The surface this nanobody covers combines an aromatic helix, the neighbouring edge of a sheet and several loops, with charged side chains scattered around them. It belongs to a minimal nucleotidyltransferase family protein from the TACK group of archaea.

Target sequence: MGDPLSYLRNYRAVAELVKEVARRYDPEARVYVFGSAVRGDYTATSDIDILVVTNAVERKYDIMTEVYRRTEAPVEVHVATPQQFQRWYRRFIPPNELAEV

Starting nanobody: QVQLQESGGGLVMTGGSLRLSCAVSGRSVGSLDVAWFRQAPGKEREFVSGMIPGSSSLYSADSVKDRFTISRDKTKNTVYLQMNSLKPEDTAVYYCAALDTSITRGYSPDDDLDYWGQGTQVTVSS

Co-folded model of the target and the binder:
Amino acid sequence: MGDPLSYLRNYRAVAELVKEVARRYDPEARVYVFGSAVRGDYTATSDIDILVVTNAVERKYDIMTEVYRRTEAPVEVHVATPQQFQRWYRRFIPPNELAEV
Amino acid sequence: QVQLQESGGGLVMTGGSLRLSCAVSGRSVGSLDVAWFRQAPGKEREFVSGMIPGSSSLYSADSVKDRFTISRDKTKNTVYLQMNSLKPEDTAVYYCAALDTSITRGYSPDDDLDYWGQGTQVTVSS
Repeated sequence: MGDPLSYLRNYRAVAELVKEVARRYDPEARVYVFGSAVRGDYTATSDIDILVVTNAVERKYDIMTEVYRRTEAPVEVHVATPQQFQRWYRRFIPPNELAEV
Repeated sequence: QVQLQESGGGLVMTGGSLRLSCAVSGRSVGSLDVAWFRQAPGKEREFVSGMIPGSSSLYSADSVKDRFTISRDKTKNTVYLQMNSLKPEDTAVYYCAALDTSITRGYSPDDDLDYWGQGTQVTVSS
């Protein structure tokens, strides 16, 4: 399963892995997928954009490192606080391009 | 710490073009989420266009889609807004904004979450 298109078609499974990792550091972490994976207009070179919403932002690089070790998926991990999610990301990511897992 | 200074606004005729610049200091533009907002007299500030580091997606409000393009130049540490096919309803103060999510230590309640410039006036005449 090194096929990028397979990961993109199954982006929810990739996002569930990210959520599992994030919740080891913050049990209340919420995880969203956005961008081309959700729109469906991805190509083989596209990334799966995943937003981890957590108050434990100081664990950002721990989360990213563990995700990288556990999957070959072309994931791009973004980490934000709940306040940043509401005040920044919710302002410009359309609801139909943002899916919670 | 992060400071944003807009420039390039002015008076332009309907159908014309302008390029706004936002000089960033205190942090590399490449590590910031960046966006343009605008506020017309008597209206709420509204999102115009934005970009997130590491994502290939660009976001624009429907009202400016296909006419405005956000970009950045890491060498000049500057964010741009290219505005084409301008209309009178584009008249507003345009603000550059940024969010720094690169913090590697815990935050405090007093930490700034986003940064804003002072704004630059764009006036589109008939």

All structures and effects on binding here are a prediction model's presumably reasonable guesses, and none has been measured. Numbering runs sequentially along each chain, without an antibody scheme, and residues belong to the binder unless assigned to the target. Each design is made from the running best, initially the starting nanobody.

The first design is S102→R + G106→H, both in CDR3. S102 grazes the target's K60 and Y61, and G106 its E58. Predicted binding is reduced. R102 forms a salt bridge with target E76, while H106 finds no lasting partner. The new ion pair may not repay the cost of fitting two larger residues into the loop.

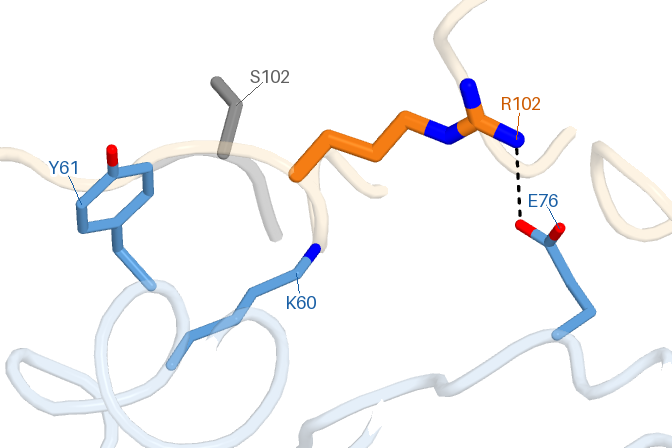
S102→R beside target K60, Y61 and E76, with the old side chain gray, the new one orange and target residues blue. Dashes in these pictures mark polar contacts in a single prediction; the discussion ignores those that don't recur across predictions.

In Y59→F + S108→T + L113→M, the CDR2 tyrosine rests against target F92, I93 and P94. L113 only brushes target Q84, and S108 has no regular contact. Predicted binding is greatly reduced, and the nanobody cannot be placed reliably. All three mutations are chemically mild, and the contacts do not reveal which is responsible.

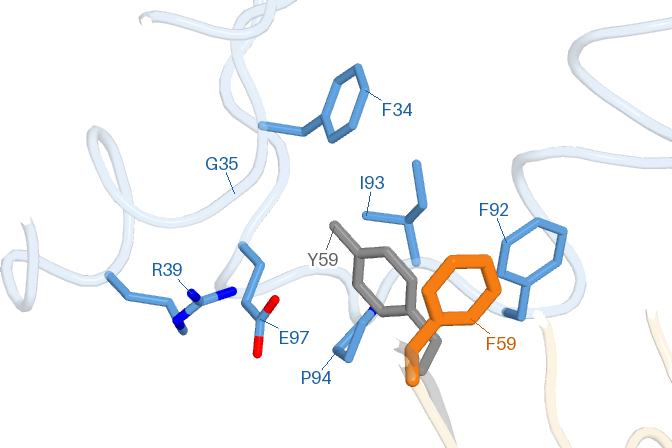
Y59→F laid onto the earlier pose, near target F34, F92, I93 and P94.

A98→W + T104→R + Y107→T alters CDR3, where T104 lies against target Y61, A98 skims target W88, and Y107 skims target V57 and T81. The result is reduced predicted binding. W98 makes little more of target W88 than alanine does, R104 merely grazes target E58, and T107 is out of contact. Although I52 gains packing with target I93, the lost contact at 104 may outweigh it.

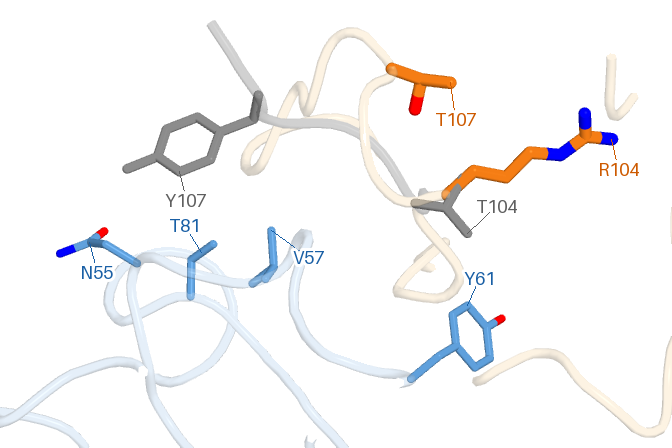
T104→R and Y107→T with target N55, V57, Y61 and T81.

Next comes S57→N + Y59→F + D110→P. S57 hydrogen-bonds to target R39, Y59 covers target F92, I93 and P94, and D110 has no steady partner. Predicted binding is improved, and this becomes the running best. N57 keeps the bond to target R39, adds bonds to the target's D49 and S36 backbone, and fits against its G35. F59 extends the tyrosine's contacts to target F34, while P110 stays off the interface. An amide that both donates and accepts hydrogen bonds plausibly suits this polar patch, as a plain ring suits the hydrophobic one, though no mutation can be credited alone.

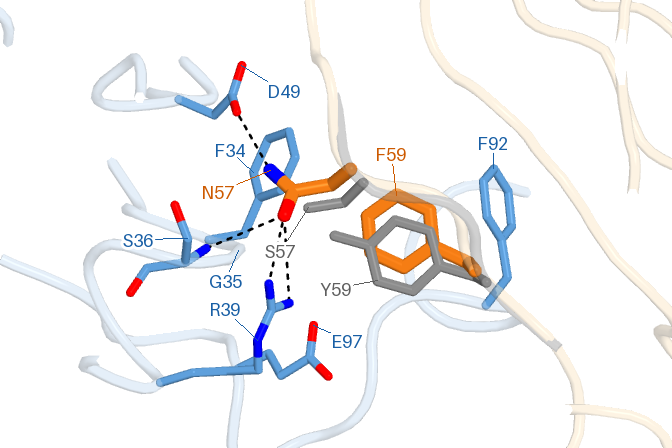
Y59→F and S57→N among target F34, G35, S36, R39, D49 and F92.

With those mutations carried forward, A35→G + G50→Q + L99→N changes residues facing the aromatic helix. A35 sits against target W88, G50 just reaches target F92, and L99 nestles among target Q84, W88 and Y89. Predicted binding is sharply reduced, with no dependable pose. Removing a methyl group and making the leucine polar probably deprives the target's rings of nonpolar cover, and Q50 may add crowding.

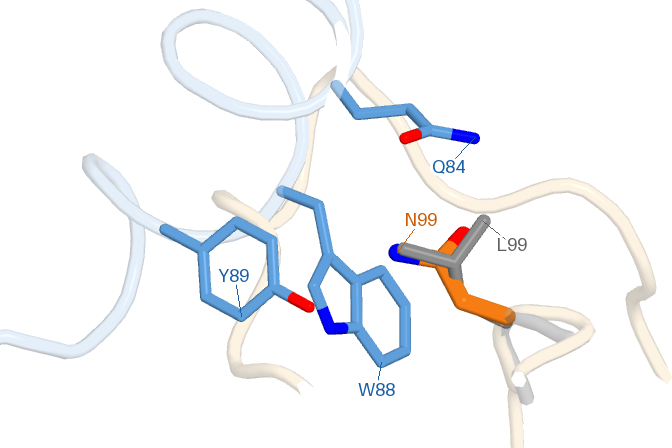
L99→N laid onto the earlier pose, beside target Q84, W88 and Y89.

S55→R + N57→Y + I103→Q replaces a serine bonded to target D49, an asparagine bonded to target S36, R39 and D49, and an isoleucine lying across target V57, E58, K60 and Y61. Here predicted binding is greatly reduced, and the complex is too uncertain to assign contacts. Bulky residues likely disrupt the compact hydrogen-bond network, and the arginine also brings positive charge near target R39.

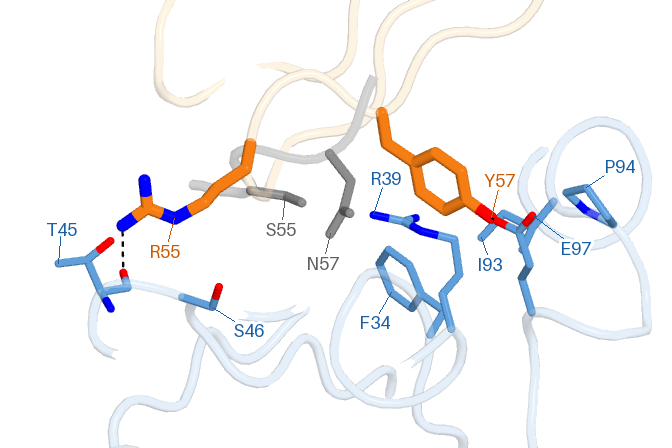
N57→Y and S55→R with target F34, R39, T45, S46 and E97.

N57→S + F59→Y + I103→V restores two starting residues and shortens a third. N57 holds the polar patch, F59 the hydrophobic one, and I103 the target stretch from V57 to Y61. Predicted binding is reduced. S57 only brushes its neighbours, Y59 lacks the contact with target F34, and V103 retains just target V57 and E58. Since P110 remains, this fits the idea that the CDR2 pair drives the earlier gain, although the valine clouds the comparison.

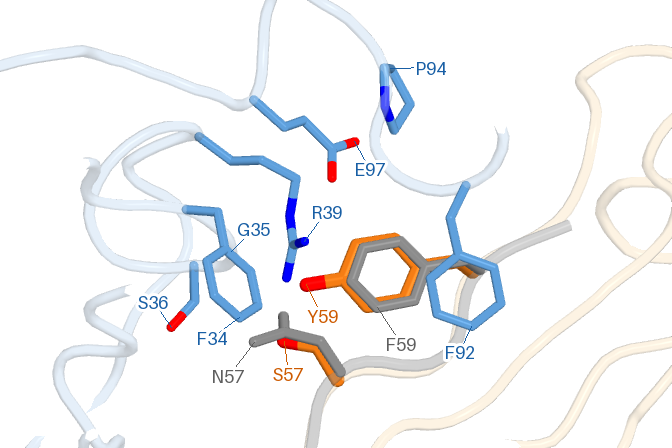
F59→Y and N57→S near target F34, G35, S36, R39 and F92.

In I52→P + L99→S + Y107→A, I52 starts out against target F34, Y89 and F92, and L99 against target Q84, W88 and Y89. Y107 has no persistent contact. The design's predicted binding is much reduced, and no trustworthy arrangement emerges. The likely cost is the removal of two branched hydrophobic side chains from the aromatic cluster, perhaps with proline distorting CDR2.

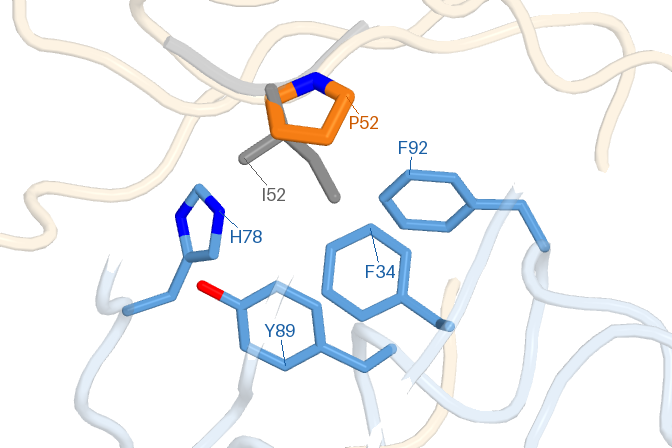
I52→P laid onto the earlier pose, among target F34, H78, Y89 and F92.

F59→N + I103→L exchanges the ring that covers target F34, F92, I93 and P94, along with the isoleucine beside target V57, E58, K60 and Y61. Predicted binding is strongly reduced, leaving the nanobody's position unresolved. A small amide seems a poor substitute on so nonpolar a patch, but leucine's different branching may also contribute.

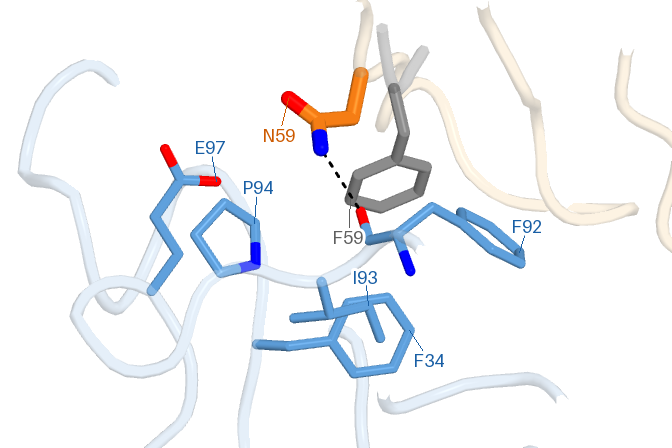
F59→N with target F34, F92, I93, P94 and E97.

The pair S55→N + L99→Y enlarges the serine bonded to target D49 and the leucine that meets target Q84, W88 and Y89. The outcome is greatly reduced predicted binding, without a reliable pose. Asparagine can still form hydrogen bonds and tyrosine can still pack, so the trouble may be size or shape at either site.

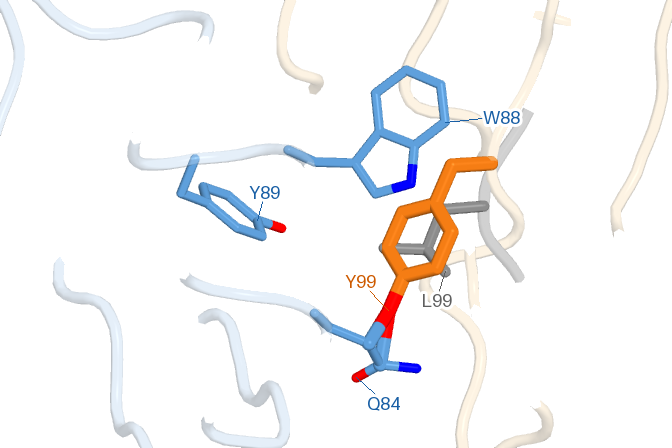
L99→Y beside target Q84, W88 and Y89.

S102→G + D111→N concerns the periphery, where S102 lightly touches target Y61 and D111 lightly touches target Q83 and R87. Predicted binding is reduced. G102 grazes target K60, and N111 holds no steady contact. A more flexible loop or weaker attraction to target R87 could be the cause, but such faint contacts settle little.

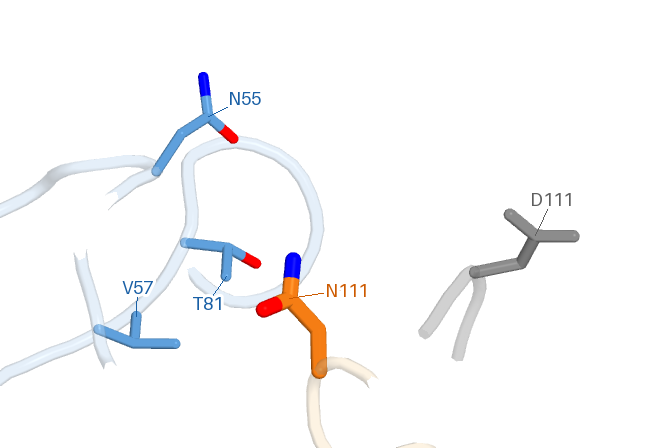
D111→N with the old binder laid onto the new pose, near target N55, V57 and T81.

A35→G + S55→Y removes the methyl group resting on target W88 and replaces the serine bonded to target D49. Predicted binding is severely reduced, and the model finds no convincing placement. Glycine may leave a gap beside the tryptophan, while tyrosine probably carries its hydroxyl too far out to reproduce the serine's bond.

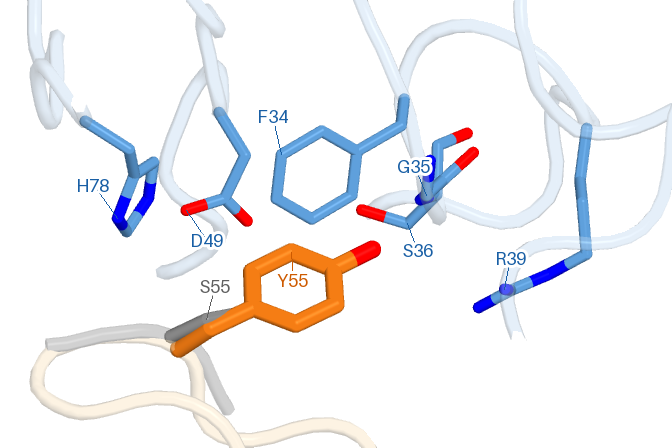
S55→Y laid onto the earlier pose, near target F34, R39, D49 and H78.

In D33→S + D111→E, the CDR1 aspartate both hydrogen-bonds to and lies against target W88 and Y89, whereas D111 only skirts target Q83 and R87. This leaves predicted binding greatly reduced. S33 still touches target W88 but makes neither hydrogen bond, and E111 has no stable partner. A carboxylate can accept bonds from an indole NH and a phenolic hydroxyl together, and serine is probably too short to do so.

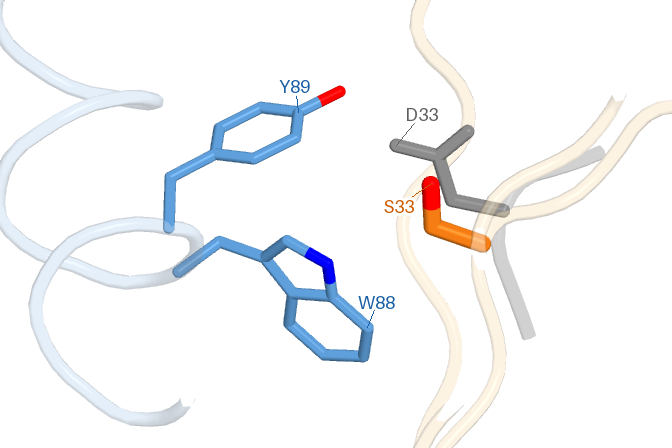
D33→S beside target W88 and Y89.

L99→D + Y107→N + D114→E puts a charge where leucine contacts target Q84, W88 and Y89. D114 has only a glancing contact with target W88, and Y107 none that lasts. Predicted binding is reduced. None of the new residues engages the target steadily, and the nanobody shifts: D33 loses target Y89, and A35 loses target W88. Instead, F47 meets target W88, F59 meets target R91, and N57 bonds to the backbone of target F92. The shift may avoid burying a carboxylate against the rings, with the new contacts offering partial compensation.

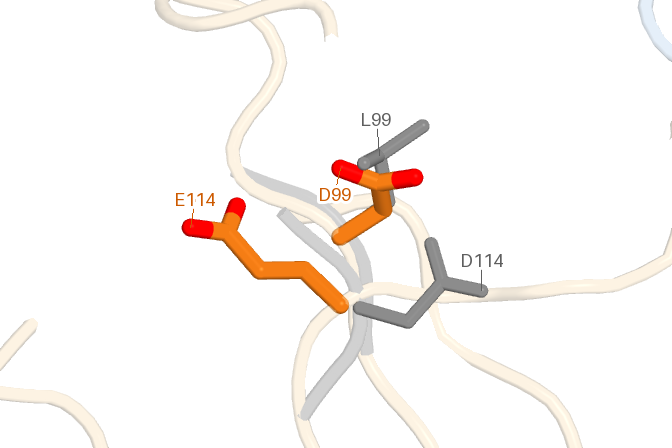
L99→D and D114→E, with the old binder laid onto the new pose.

For A35→K + S102→T + I103→L, the existing contacts are A35 with target W88, S102 faintly with target Y61, and I103 with target V57, E58, K60 and Y61. Predicted binding is reduced by a wide margin, and the pose is undetermined. A long, charged lysine is unlikely to fit the space of a methyl group, though the CDR3 mutations may share the blame.

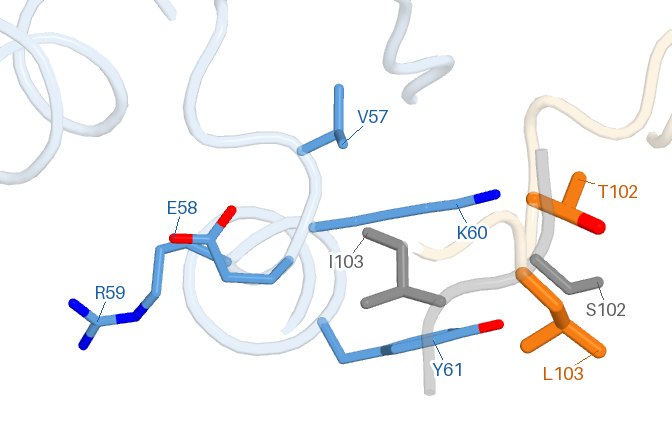
I103→L and S102→T laid onto the earlier pose, along target V57 to Y61.

S31→L + P53→A changes a CDR1 serine with no regular target contact and a CDR2 proline that just reaches target H78. Predicted binding is improved, making this the running best. L31 remains out of contact and A53 still only grazes target H78, but the adjacent I52 now also packs against target I93. Removing the proline may let CDR2 settle more closely, although the mutated residues' own contacts do not explain the gain.

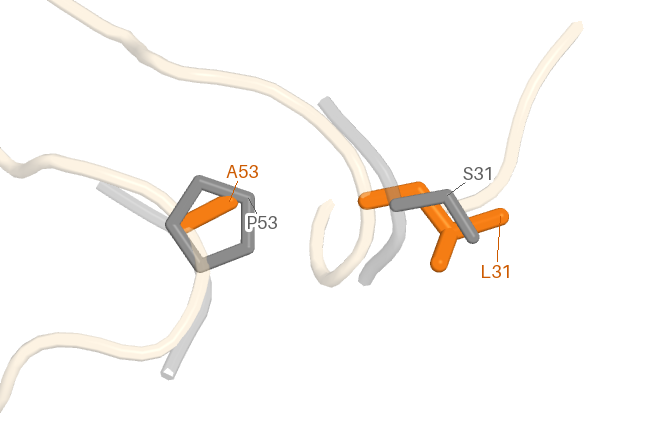
P53→A and S31→L, with no target residue near enough to be drawn.

Built on that design, G106→T + S108→T + D112→G alters three CDR3 residues that lack steady target contacts. Predicted binding is reduced. T108 lies against target Q83, Q84 and R87, with a backbone hydrogen bond to the last, while T106 and G112 brush the same helix. D111 gains a salt bridge to target R91, and F37 and I52 reach target W88 and H78 respectively. However, A97 and L99 come off target W88, and D33 loses its packing with target Y89. The added contacts apparently cannot make up for a looser aromatic centre.

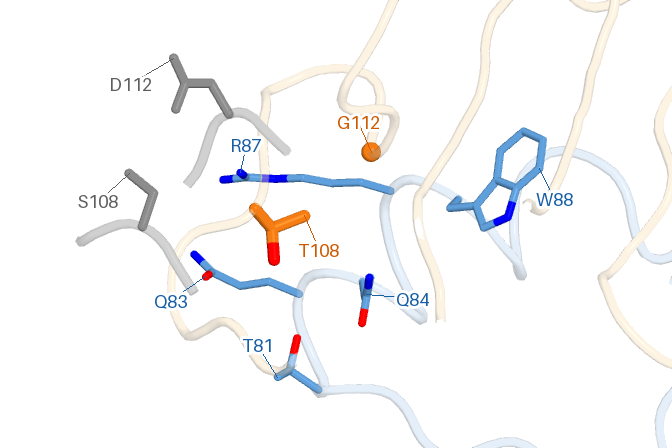
S108→T and D112→G with the old binder laid onto the new pose, near target Q83, Q84, R87 and W88.

In A35→S + T101→A + D111→E, A35 abuts target W88. T101 has light contacts with target K60, V79, Q84 and Y89, as D111 does with target Q83 and R87. Predicted binding is greatly reduced. S35 still meets target W88, while A101 grazes only target Y89 and E111 only target R87. These modest changes hardly explain so large a loss, though burying a hydroxyl beside the tryptophan could be costly.

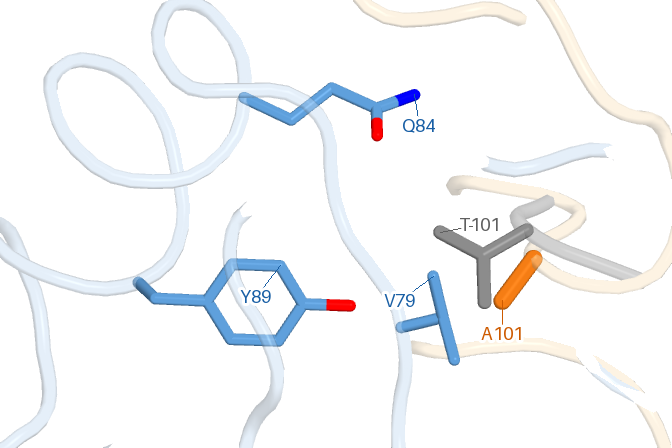
T101→A with target V79, Q84 and Y89.

G106→T + L113→M replaces a glycine without a steady partner and a leucine resting on target Q84. Predicted binding is sharply reduced. T106 brushes target Q83, M113 moves onto target W88, and the pose shifts. Packing is lost between D33 and target Y89, F37 and target R91, and I52 and target F92. The altered CDR3 may push the nanobody out of register with the helix.

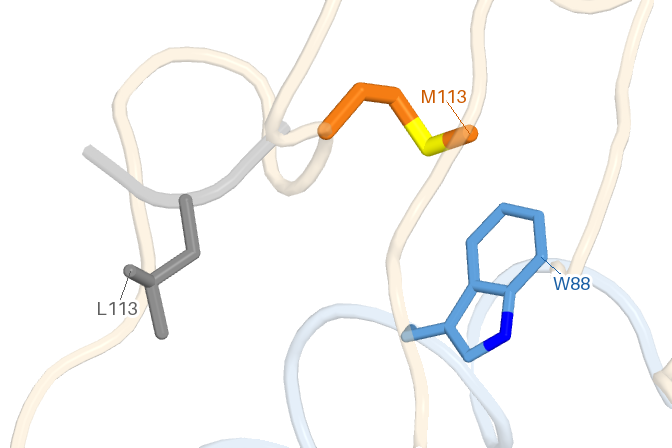
L113→M beside target W88, with the old binder laid onto the new pose.

The best design overall carries S31→L + P53→A + S57→N + Y59→F + D110→P. Its predicted binding is greatly improved over the start, and its interface is modelled with confidence.

Final nanobody: QVQLQESGGGLVMTGGSLRLSCAVSGRSVGLLDVAWFRQAPGKEREFVSGMIAGSSNLFSADSVKDRFTISRDKTKNTVYLQMNSLKPEDTAVYYCAALDTSITRGYSPPDDLDYWGQGTQVTVSS

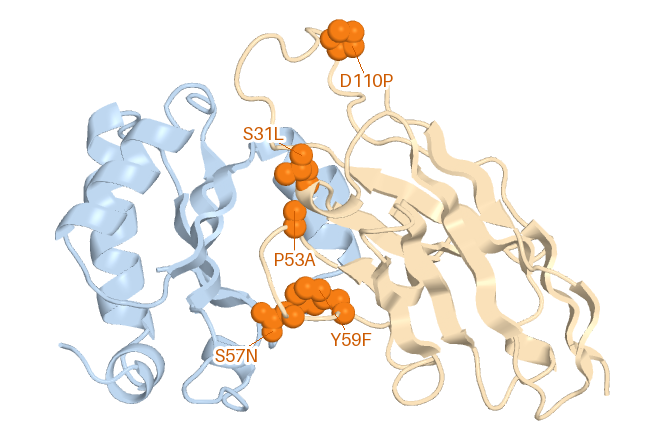
The final complex, with the target pale blue, the binder pale orange and side chains that differ from the start as orange spheres.

The predictions favor a binder that fits closely around the target's W88, Y89 and F92. That means an aspartate at 33 to accept hydrogen bonds, small alanines at 35 and 97 against the tryptophan, and branched hydrophobic residues at I52 and L99. Framework F37 and F47 cover target R91 and F92, while L113 and D114 meet target Q84 and W88. In CDR2, they favor a phenyl ring at 59 over target F34, F92, I93 and P94, a small hydroxyl at 55 for target D49, and an amide at 57 linking target S36, R39 and D49.

Because the mutations come in groups, preferences at single positions remain inferences. With that limit, the predictions argue against bulk at 55 or 57, shortening D33, replacing A35 or L99, putting a small polar residue at 59, and adding CDR3 contacts at the expense of the packing around the target's aromatic helix.